The surface covered by this binder lay across helices of a head-to-tail adaptor protein, where aromatic and aliphatic side chains sat alongside a glutamine and several arginines. Facing it was a helical minibinder of 65 residues.

The target sequence was: MAAFLDVATFATWAKRPDWSSDPVATALLDLVADWIRERKPDLADDDQAARVVSFEVARDTLMYGDLGPFSQAEKRTAHSSRSYTLDRGVIEKFITDRHRRMLGISLRAAPRGHFPKCDY

The binder started as: HHISKAAMERLYNAFSSPLIAFLEGEIDPDDFIKALEKLEKKYPDSPFADDIKEMRDYMKELAAQ

Structure prediction before any mutation:
């Protein structure tokens, strides 16, 4: 299953040439593609909204996500399964309601601009 | 705001293509921002307007790099 955005194009768009060979970047693009296809399996492989969402989510996860010790150290030892578990939680925090709207995926049911504190 | 899912997909496709063209170097950020501003004027009080502002902020950060 191909990612919607290849890692070379991702690196070019981000203006980060070092990302073009980064296995974490490749893994994140694959994770985002899996997330999208689980919810919209019929999207074309070159869907432009999916490519934009893949770029933004993978970039933000790579820049600001808590990839922890798994991202680089797991490359040397054993990495695929732990990477997808940790990265799934991390990529989801960067998937916004705008991204969901772009892809025609159901929005979260969370109220806008509110914090629940009556129980906590 | 009660924009259908299909209408939102069409509306967002109207700015996904210009963003990709900018990332590929075919248009500049001002051209993309102008396209977004036209769409924002159509739906000033919807979640789409907030999405446009977020995209404009992203474009400014990208251009500053």
């Amino acid at each position: 299953m191909a990612a919607f955005l290849d890692v070379a194009t991702f690196a070019t768009w981000a203006k980060r040439p070092d990302w073009s060979s980064d296995p974490v970047a490749t893994a994140l693009l694959d994770l985002v593609a899996d997330w999208i296809r689980e919810r919209k399996p019929d999207l074309a492989d070159d869907d432009q909204a999916a490519r934009v969402v893949s770029f933004e989510v993978a970039r933000d996860t790579l820049m600001y996500g808590d990839l922890g010790p798994f991202s680089q150290a797991e490359k040397r030892t054993a990495h695929s399964s732990r990477s997808y578990t940790l990265d799934r939680g991390v990529i989801e925090k960067f998937i916004t309601d705008r991204h969901r709207r772009m892809l025609g995926i159901s929005l979260r049911a969370a109220p806008r601009g509110h914090f629940p504190k009556c129980d906590y | 705001h009660h924009i259908s899912k299909a209408a939102m997909e069409r509306l967002y496709n109207a700015f996904s293509s210009p963003l990709i063209a900018f990332l590929e170097g075919e248009i500049d950020p001002d051209d993309f921002i102008k396209a977004l501003e036209k769409l924002e004027k159509k739906y000033p009080d919807s979640p789409f307007a907030d999405d446009i502002k977020e995209m404009r902020d992203y474009m400014k950060e990208l251009a500053a790099q």

Every structure and binding effect I describe was computed, not measured. Each step made substitutions in the best design so far, which I will call the template.

Applied to the starting binder, p.Ser16Ala+p.Glu24Ser was predicted to be beneficial for binding. In the binder's first helix, Ala16 rested against target Gln48 as the serine had, while Ser24 gave up the glutamate's hydrogen bond to target Trp13 and only grazed that ring. The binder also shifted: its Phe48 met target Met102, and its Tyr58 left target Phe55 and Arg59. Neither substitution could be credited alone, and both entered the template.

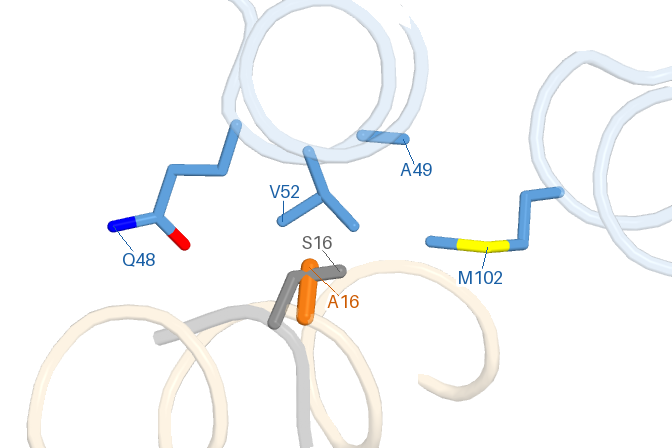
Binder p.Ser16Ala, with the old side chain gray and the new one orange, near target Gln48, Ala49, Val52 and Met102 in blue. Only one of the repeated predictions is pictured each time, with dashes for its possible hydrogen bonds; the description keeps to bonds found in a majority of the models.

Once p.Phe48Met was adopted, the binder was predicted to hold the target more tightly. This loop phenylalanine had leaned on target Arg101 and Met102, whereas methionine kept only Met102. Perhaps a flexible hydrophobic chain fitted there more comfortably than a rigid ring. Met48 was carried forward.

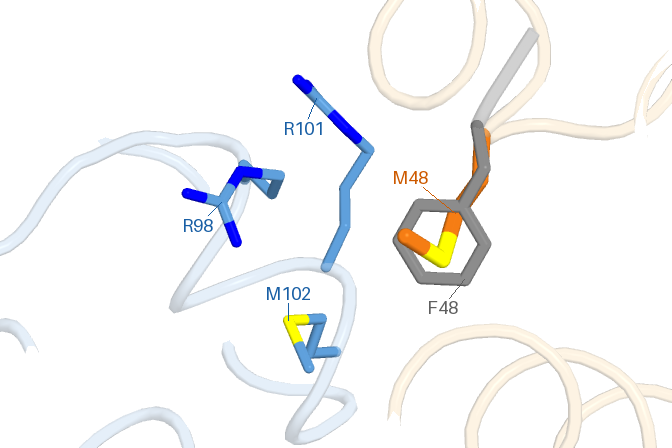
Binder p.Phe48Met beside target Arg98, Arg101 and Met102.

Against the template, p.Phe15Val lost heavily on predicted affinity. From the first helix, Phe15 had lain against target Arg98 and Met102, but valine made no lasting contact. An aromatic ring can cover both a methionine and an arginine's hydrocarbon stem, and valine was probably too short to reach either.

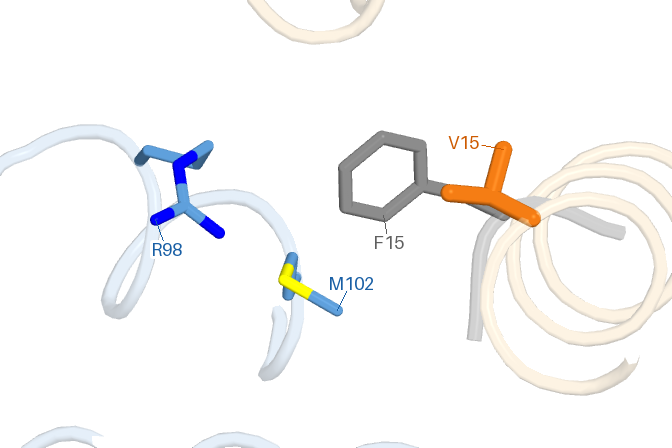
Binder p.Phe15Val beside target Arg98 and Met102.

The computed affinity of the p.Phe15Tyr+p.Leu23Ala variant decreased sharply. Binder Phe15 had contacted target Arg98 and Met102, and binder Leu23 target Trp13 and Phe55, but now the binder could not be placed reliably. The added hydroxyl, the shortened side chain, or both might have been responsible.

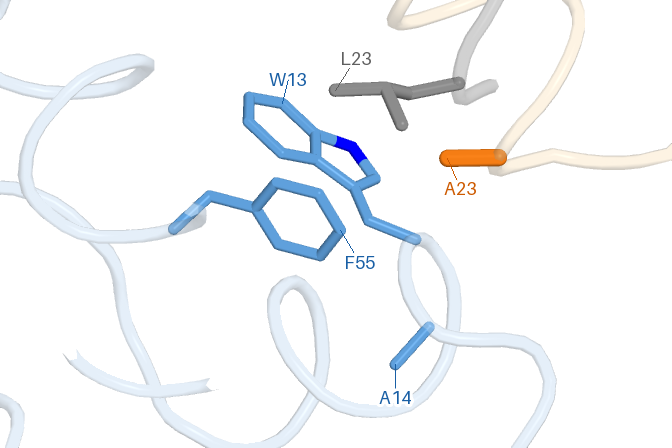
Binder p.Leu23Ala near target Trp13, Ala14 and Phe55.

Upon p.Ala16Met, the complex was predicted to form far less readily. Alanine had sat against target Gln48, and with methionine no dependable arrangement emerged. The likely reading is that the first helix approached the target too closely here to admit a long side chain.

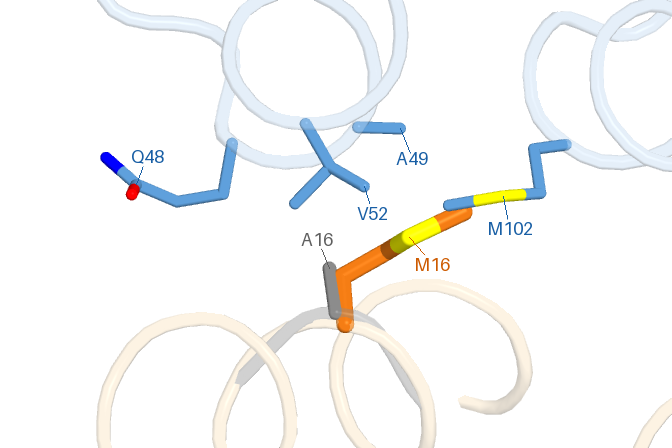
Binder p.Ala16Met, laid onto the earlier pose, near target Gln48, Ala49, Val52 and Met102.

Introducing p.Ser24Asp left the binder's predicted affinity about unchanged. Aspartate made a hydrogen bond to target Trp13, which serine had only brushed. An exposed hydrogen bond competes with water, which may explain why it bought so little. The template kept Ser24.

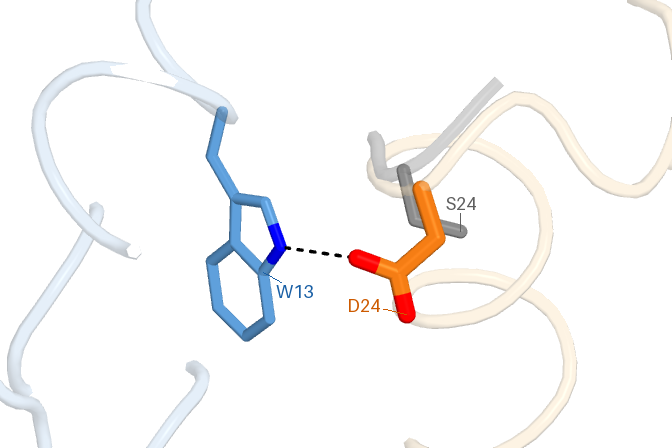
Binder p.Ser24Asp beside target Trp13.

Applied to the template, p.Tyr12Ile was predicted to be highly beneficial for binding. This first-helix tyrosine had touched target Arg101 and Met102 and hydrogen-bonded to the Arg101 backbone. Isoleucine retained just Met102, so the contacts alone did not explain the gain. Possibly a compact aliphatic group settled against the methionine with less crowding. Ile12 joined the template.

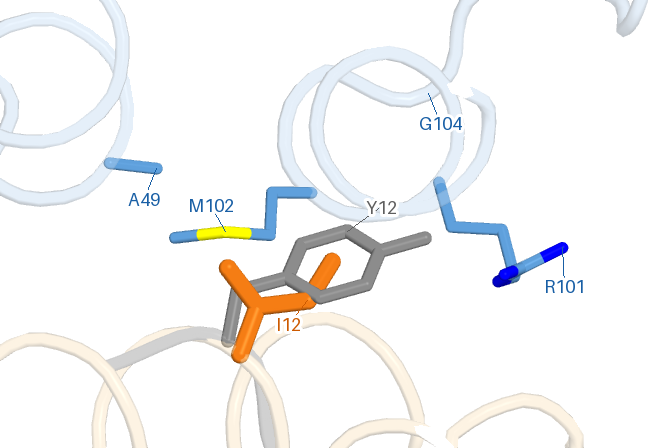
Binder p.Tyr12Ile near target Ala49, Arg101, Met102 and Gly104.

With p.Ile20Phe in place, the binder was expected to bind more loosely. Phenylalanine kept the isoleucine's contacts with target Trp13, Gln48 and Val52 and added Arg51. Elsewhere, binder Ile12 reached target Ala49, and hydrogen bonds linked the binder's Leu23 backbone to target Lys15 and its Ser24 to target Trp13. Yet binder Phe15 lost target Arg98. The larger ring may have unsettled packing that mattered more than all those additions.

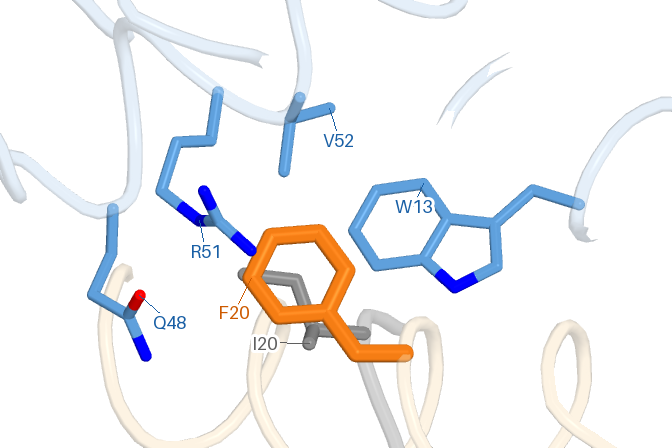
Binder p.Ile20Phe among target Trp13, Gln48, Arg51 and Val52.

Against the template, p.Leu23Ala+p.Tyr58Trp lost by a wide margin on predicted affinity. Binder Leu23 had bridged target Trp13 and Phe55, while Tyr58, in the binder's third helix, had no stable partner. The variant found no convincing position. Taking leucine away from those aromatic rings was a plausible cause, though the new tryptophan could not be excluded.

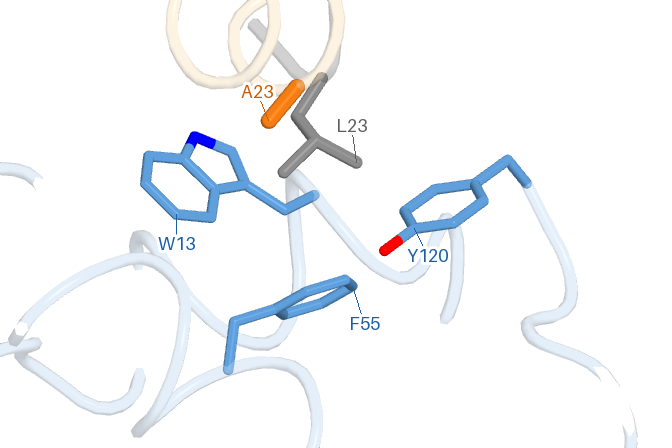
Binder p.Leu23Ala, laid onto the earlier pose, near target Trp13, Phe55 and Tyr120.

The modelled affinity of p.Phe15Asn+p.Tyr58His fell steeply. The binder's placement became uncertain, leaving no new contacts to interpret. Since its Tyr58 had not been steadily engaged, I suspect the exchange of Phe15 for a small polar amide opposite target Arg98 and Met102, but this step did not separate the two.

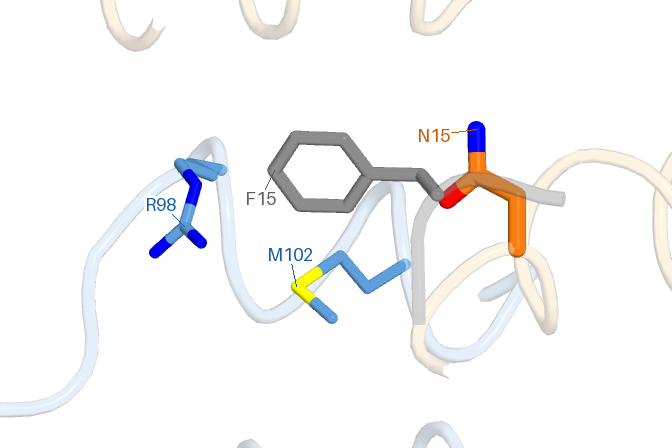
Binder p.Phe15Asn beside target Arg98 and Met102.

Upon p.Ile12Val, the complex was predicted to form about as readily. Valine still met target Met102, and binder Met8 picked up target Arg101. Either branched aliphatic residue apparently suited this position, and Ile12 stayed.

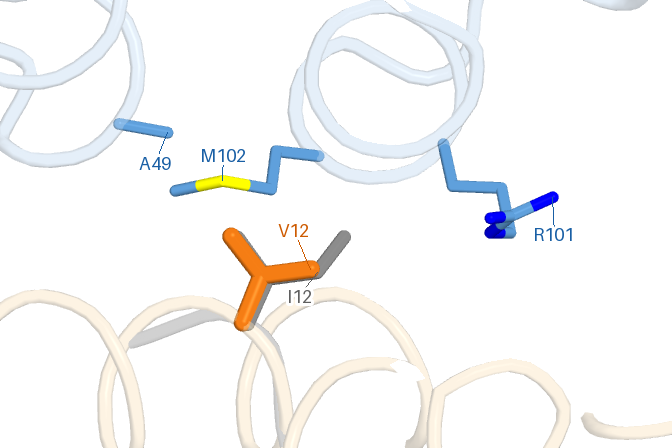
Binder p.Ile12Val near target Ala49, Arg101 and Met102.

Introducing p.Leu23Met+p.Met55Asp decreased the binder's predicted affinity. Met23 preserved the contacts with target Trp13 and Phe55. In the third helix, Met55 had only skimmed target Glu56 and Arg98, and aspartate formed a salt bridge with that arginine. Methionine may have fitted less snugly than leucine, or stripping water from the new charge may have cost more than the bridge repaid.

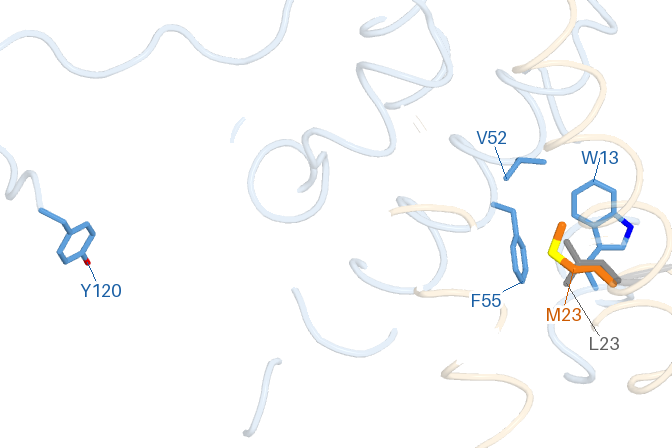
Binder p.Leu23Met among target Trp13, Val52, Phe55 and Tyr120.

Applied to the template, p.Asp51Asn was predicted to be severely detrimental to binding. This third-helix residue still lay against target Arg98, but its salt bridge with target Arg101 became a hydrogen bond, and the binder moved. Because the two side chains are nearly the same size, the result pointed to the negative charge.

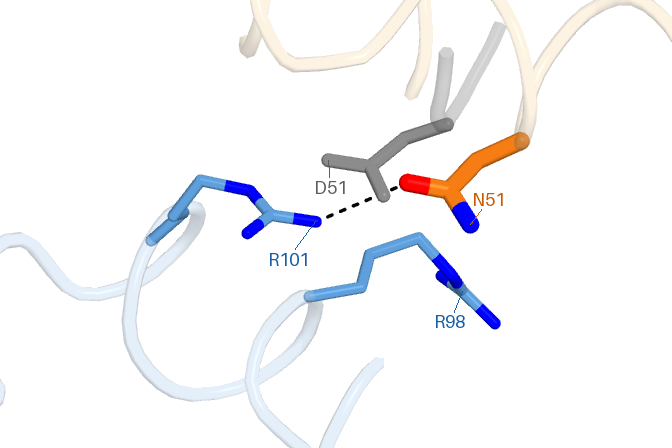
Binder p.Asp51Asn beside target Arg98 and Arg101.

Once p.Phe15Lys was made, the binder was expected to bind far more loosely. No trustworthy pose replaced the one in which its ring had met target Arg98 and Met102. Lysine removed the aromatic surface and presumably also brought an unwelcome positive charge near the target's arginines.

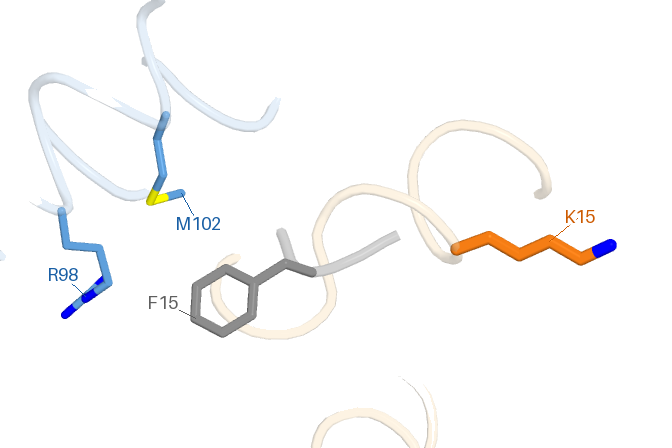
Binder p.Phe15Lys, laid onto the earlier pose, beside target Arg98 and Met102.

Against the template, p.Glu61Leu roughly tied on computed affinity. Neither side chain engaged the target consistently from this spot late in the third helix, so the added hydrophobic surface probably had nothing to cover. Glu61 remained.

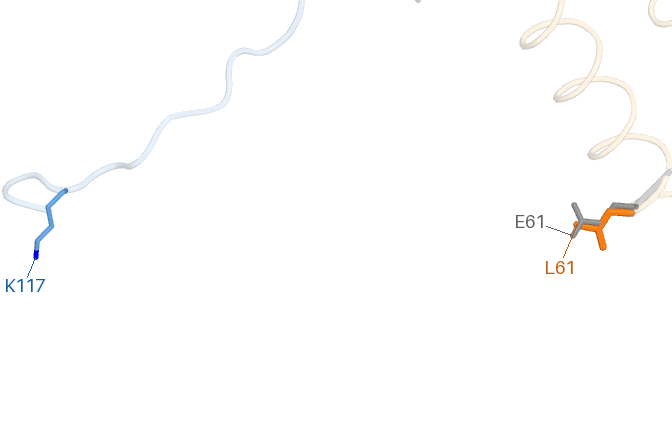
Binder p.Glu61Leu with target Lys117.

The predicted affinity of p.Asn13Gln was essentially maintained. Asparagine had lightly brushed target Gln48, and the longer glutamine brushed target Asp47 as well. This first-helix position seemed to lie at the rim of the interface, and the template kept Asn13.

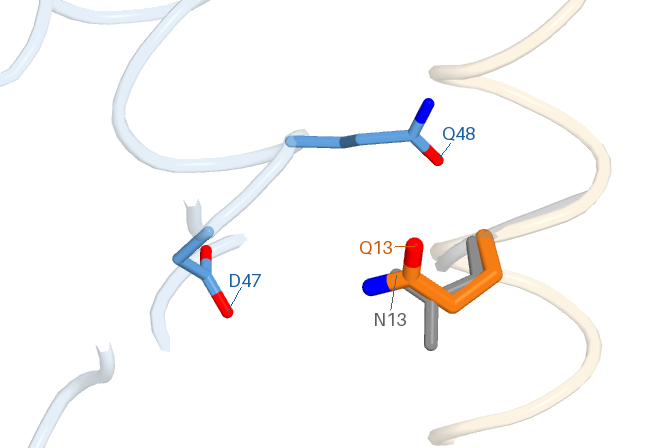
Binder p.Asn13Gln near target Asp47 and Gln48.

Upon p.Ala16Ser, the modelled complex formed about as readily as before. The original serine, now restored, rested on target Gln48 just as alanine did, so smallness seemed to matter more than polarity. That hinted that the first step's gain owed more to Ser24, although the binder had changed since. Ala16 was retained.

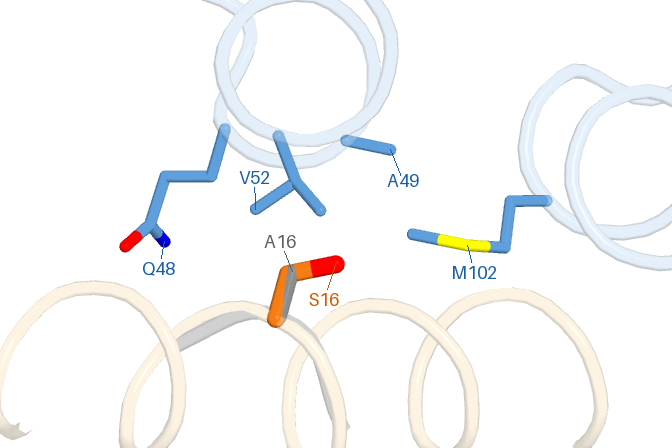
Binder p.Ala16Ser near target Gln48, Ala49, Val52 and Met102.

Introducing p.Pro47Trp greatly decreased the binder's predicted affinity. The loop proline had scarcely reached target Arg101, whereas tryptophan pressed against target Arg101, Phe115 and Tyr120. These richer contacts did not explain the loss. Proline restricts the backbone, and it may have held the loop in a useful shape.

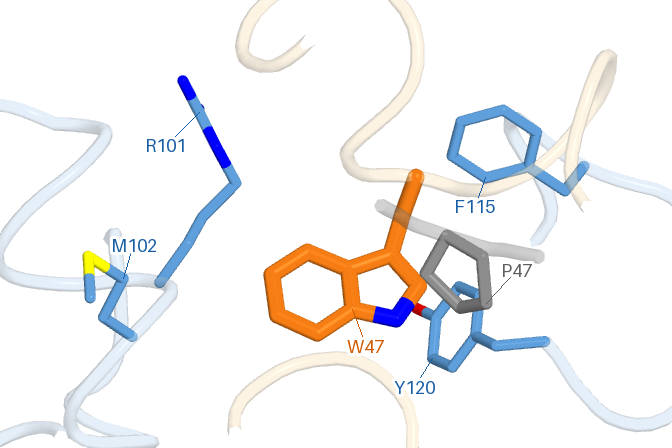
Binder p.Pro47Trp among target Arg101, Met102, Phe115 and Tyr120.

The best design overall therefore carried p.Tyr12Ile+p.Ser16Ala+p.Glu24Ser+p.Phe48Met. It was predicted to bind far better than the starting binder, with a confidently modelled interface.

Its sequence was: HHISKAAMERLINAFASPLIAFLSGEIDPDDFIKALEKLEKKYPDSPMADDIKEMRDYMKELAAQ

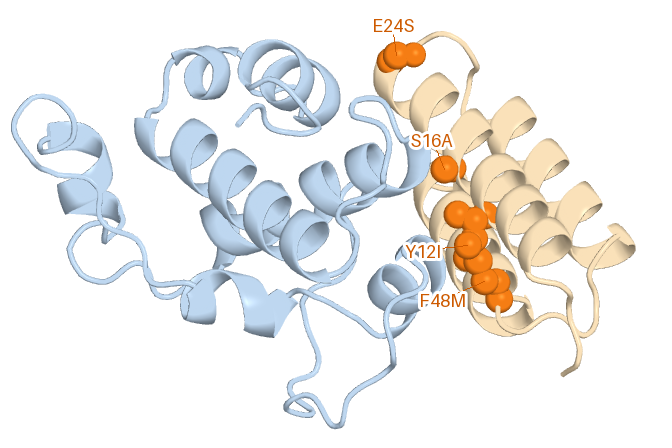
The whole final complex, with the target pale blue, the binder pale orange and the side chains that differ from the start as orange spheres.

So what did this target want? The predictions favored a hydrophobic face along the binder's first helix. At one end, a compact branched residue at position 12, isoleucine or valine, met target Met102, and Phe15 covered target Arg98 and Met102. In the middle, position 16 needed something small, alanine or serine, against target Gln48, while binder Leu19, never varied, lay on target Val52. Further along, binder Ile20 fitted among target Trp13, Gln48 and Val52, and binder Leu23 spanned target Trp13 and Phe55, although that leucine was only ever changed alongside another residue. Beyond this helix, the predictions favored the binder's Met48 against target Met102 and its negatively charged Asp51 paired with target Arg101.

The changes to avoid in the binder were replacing Phe15, adding bulk at positions 16 or 20, neutralizing Asp51 and putting tryptophan in place of Pro47. Extra contacts were a poor guide to predicted affinity, which seemed to depend more on hydrophobic side chains of fitting size and a well-placed negative charge.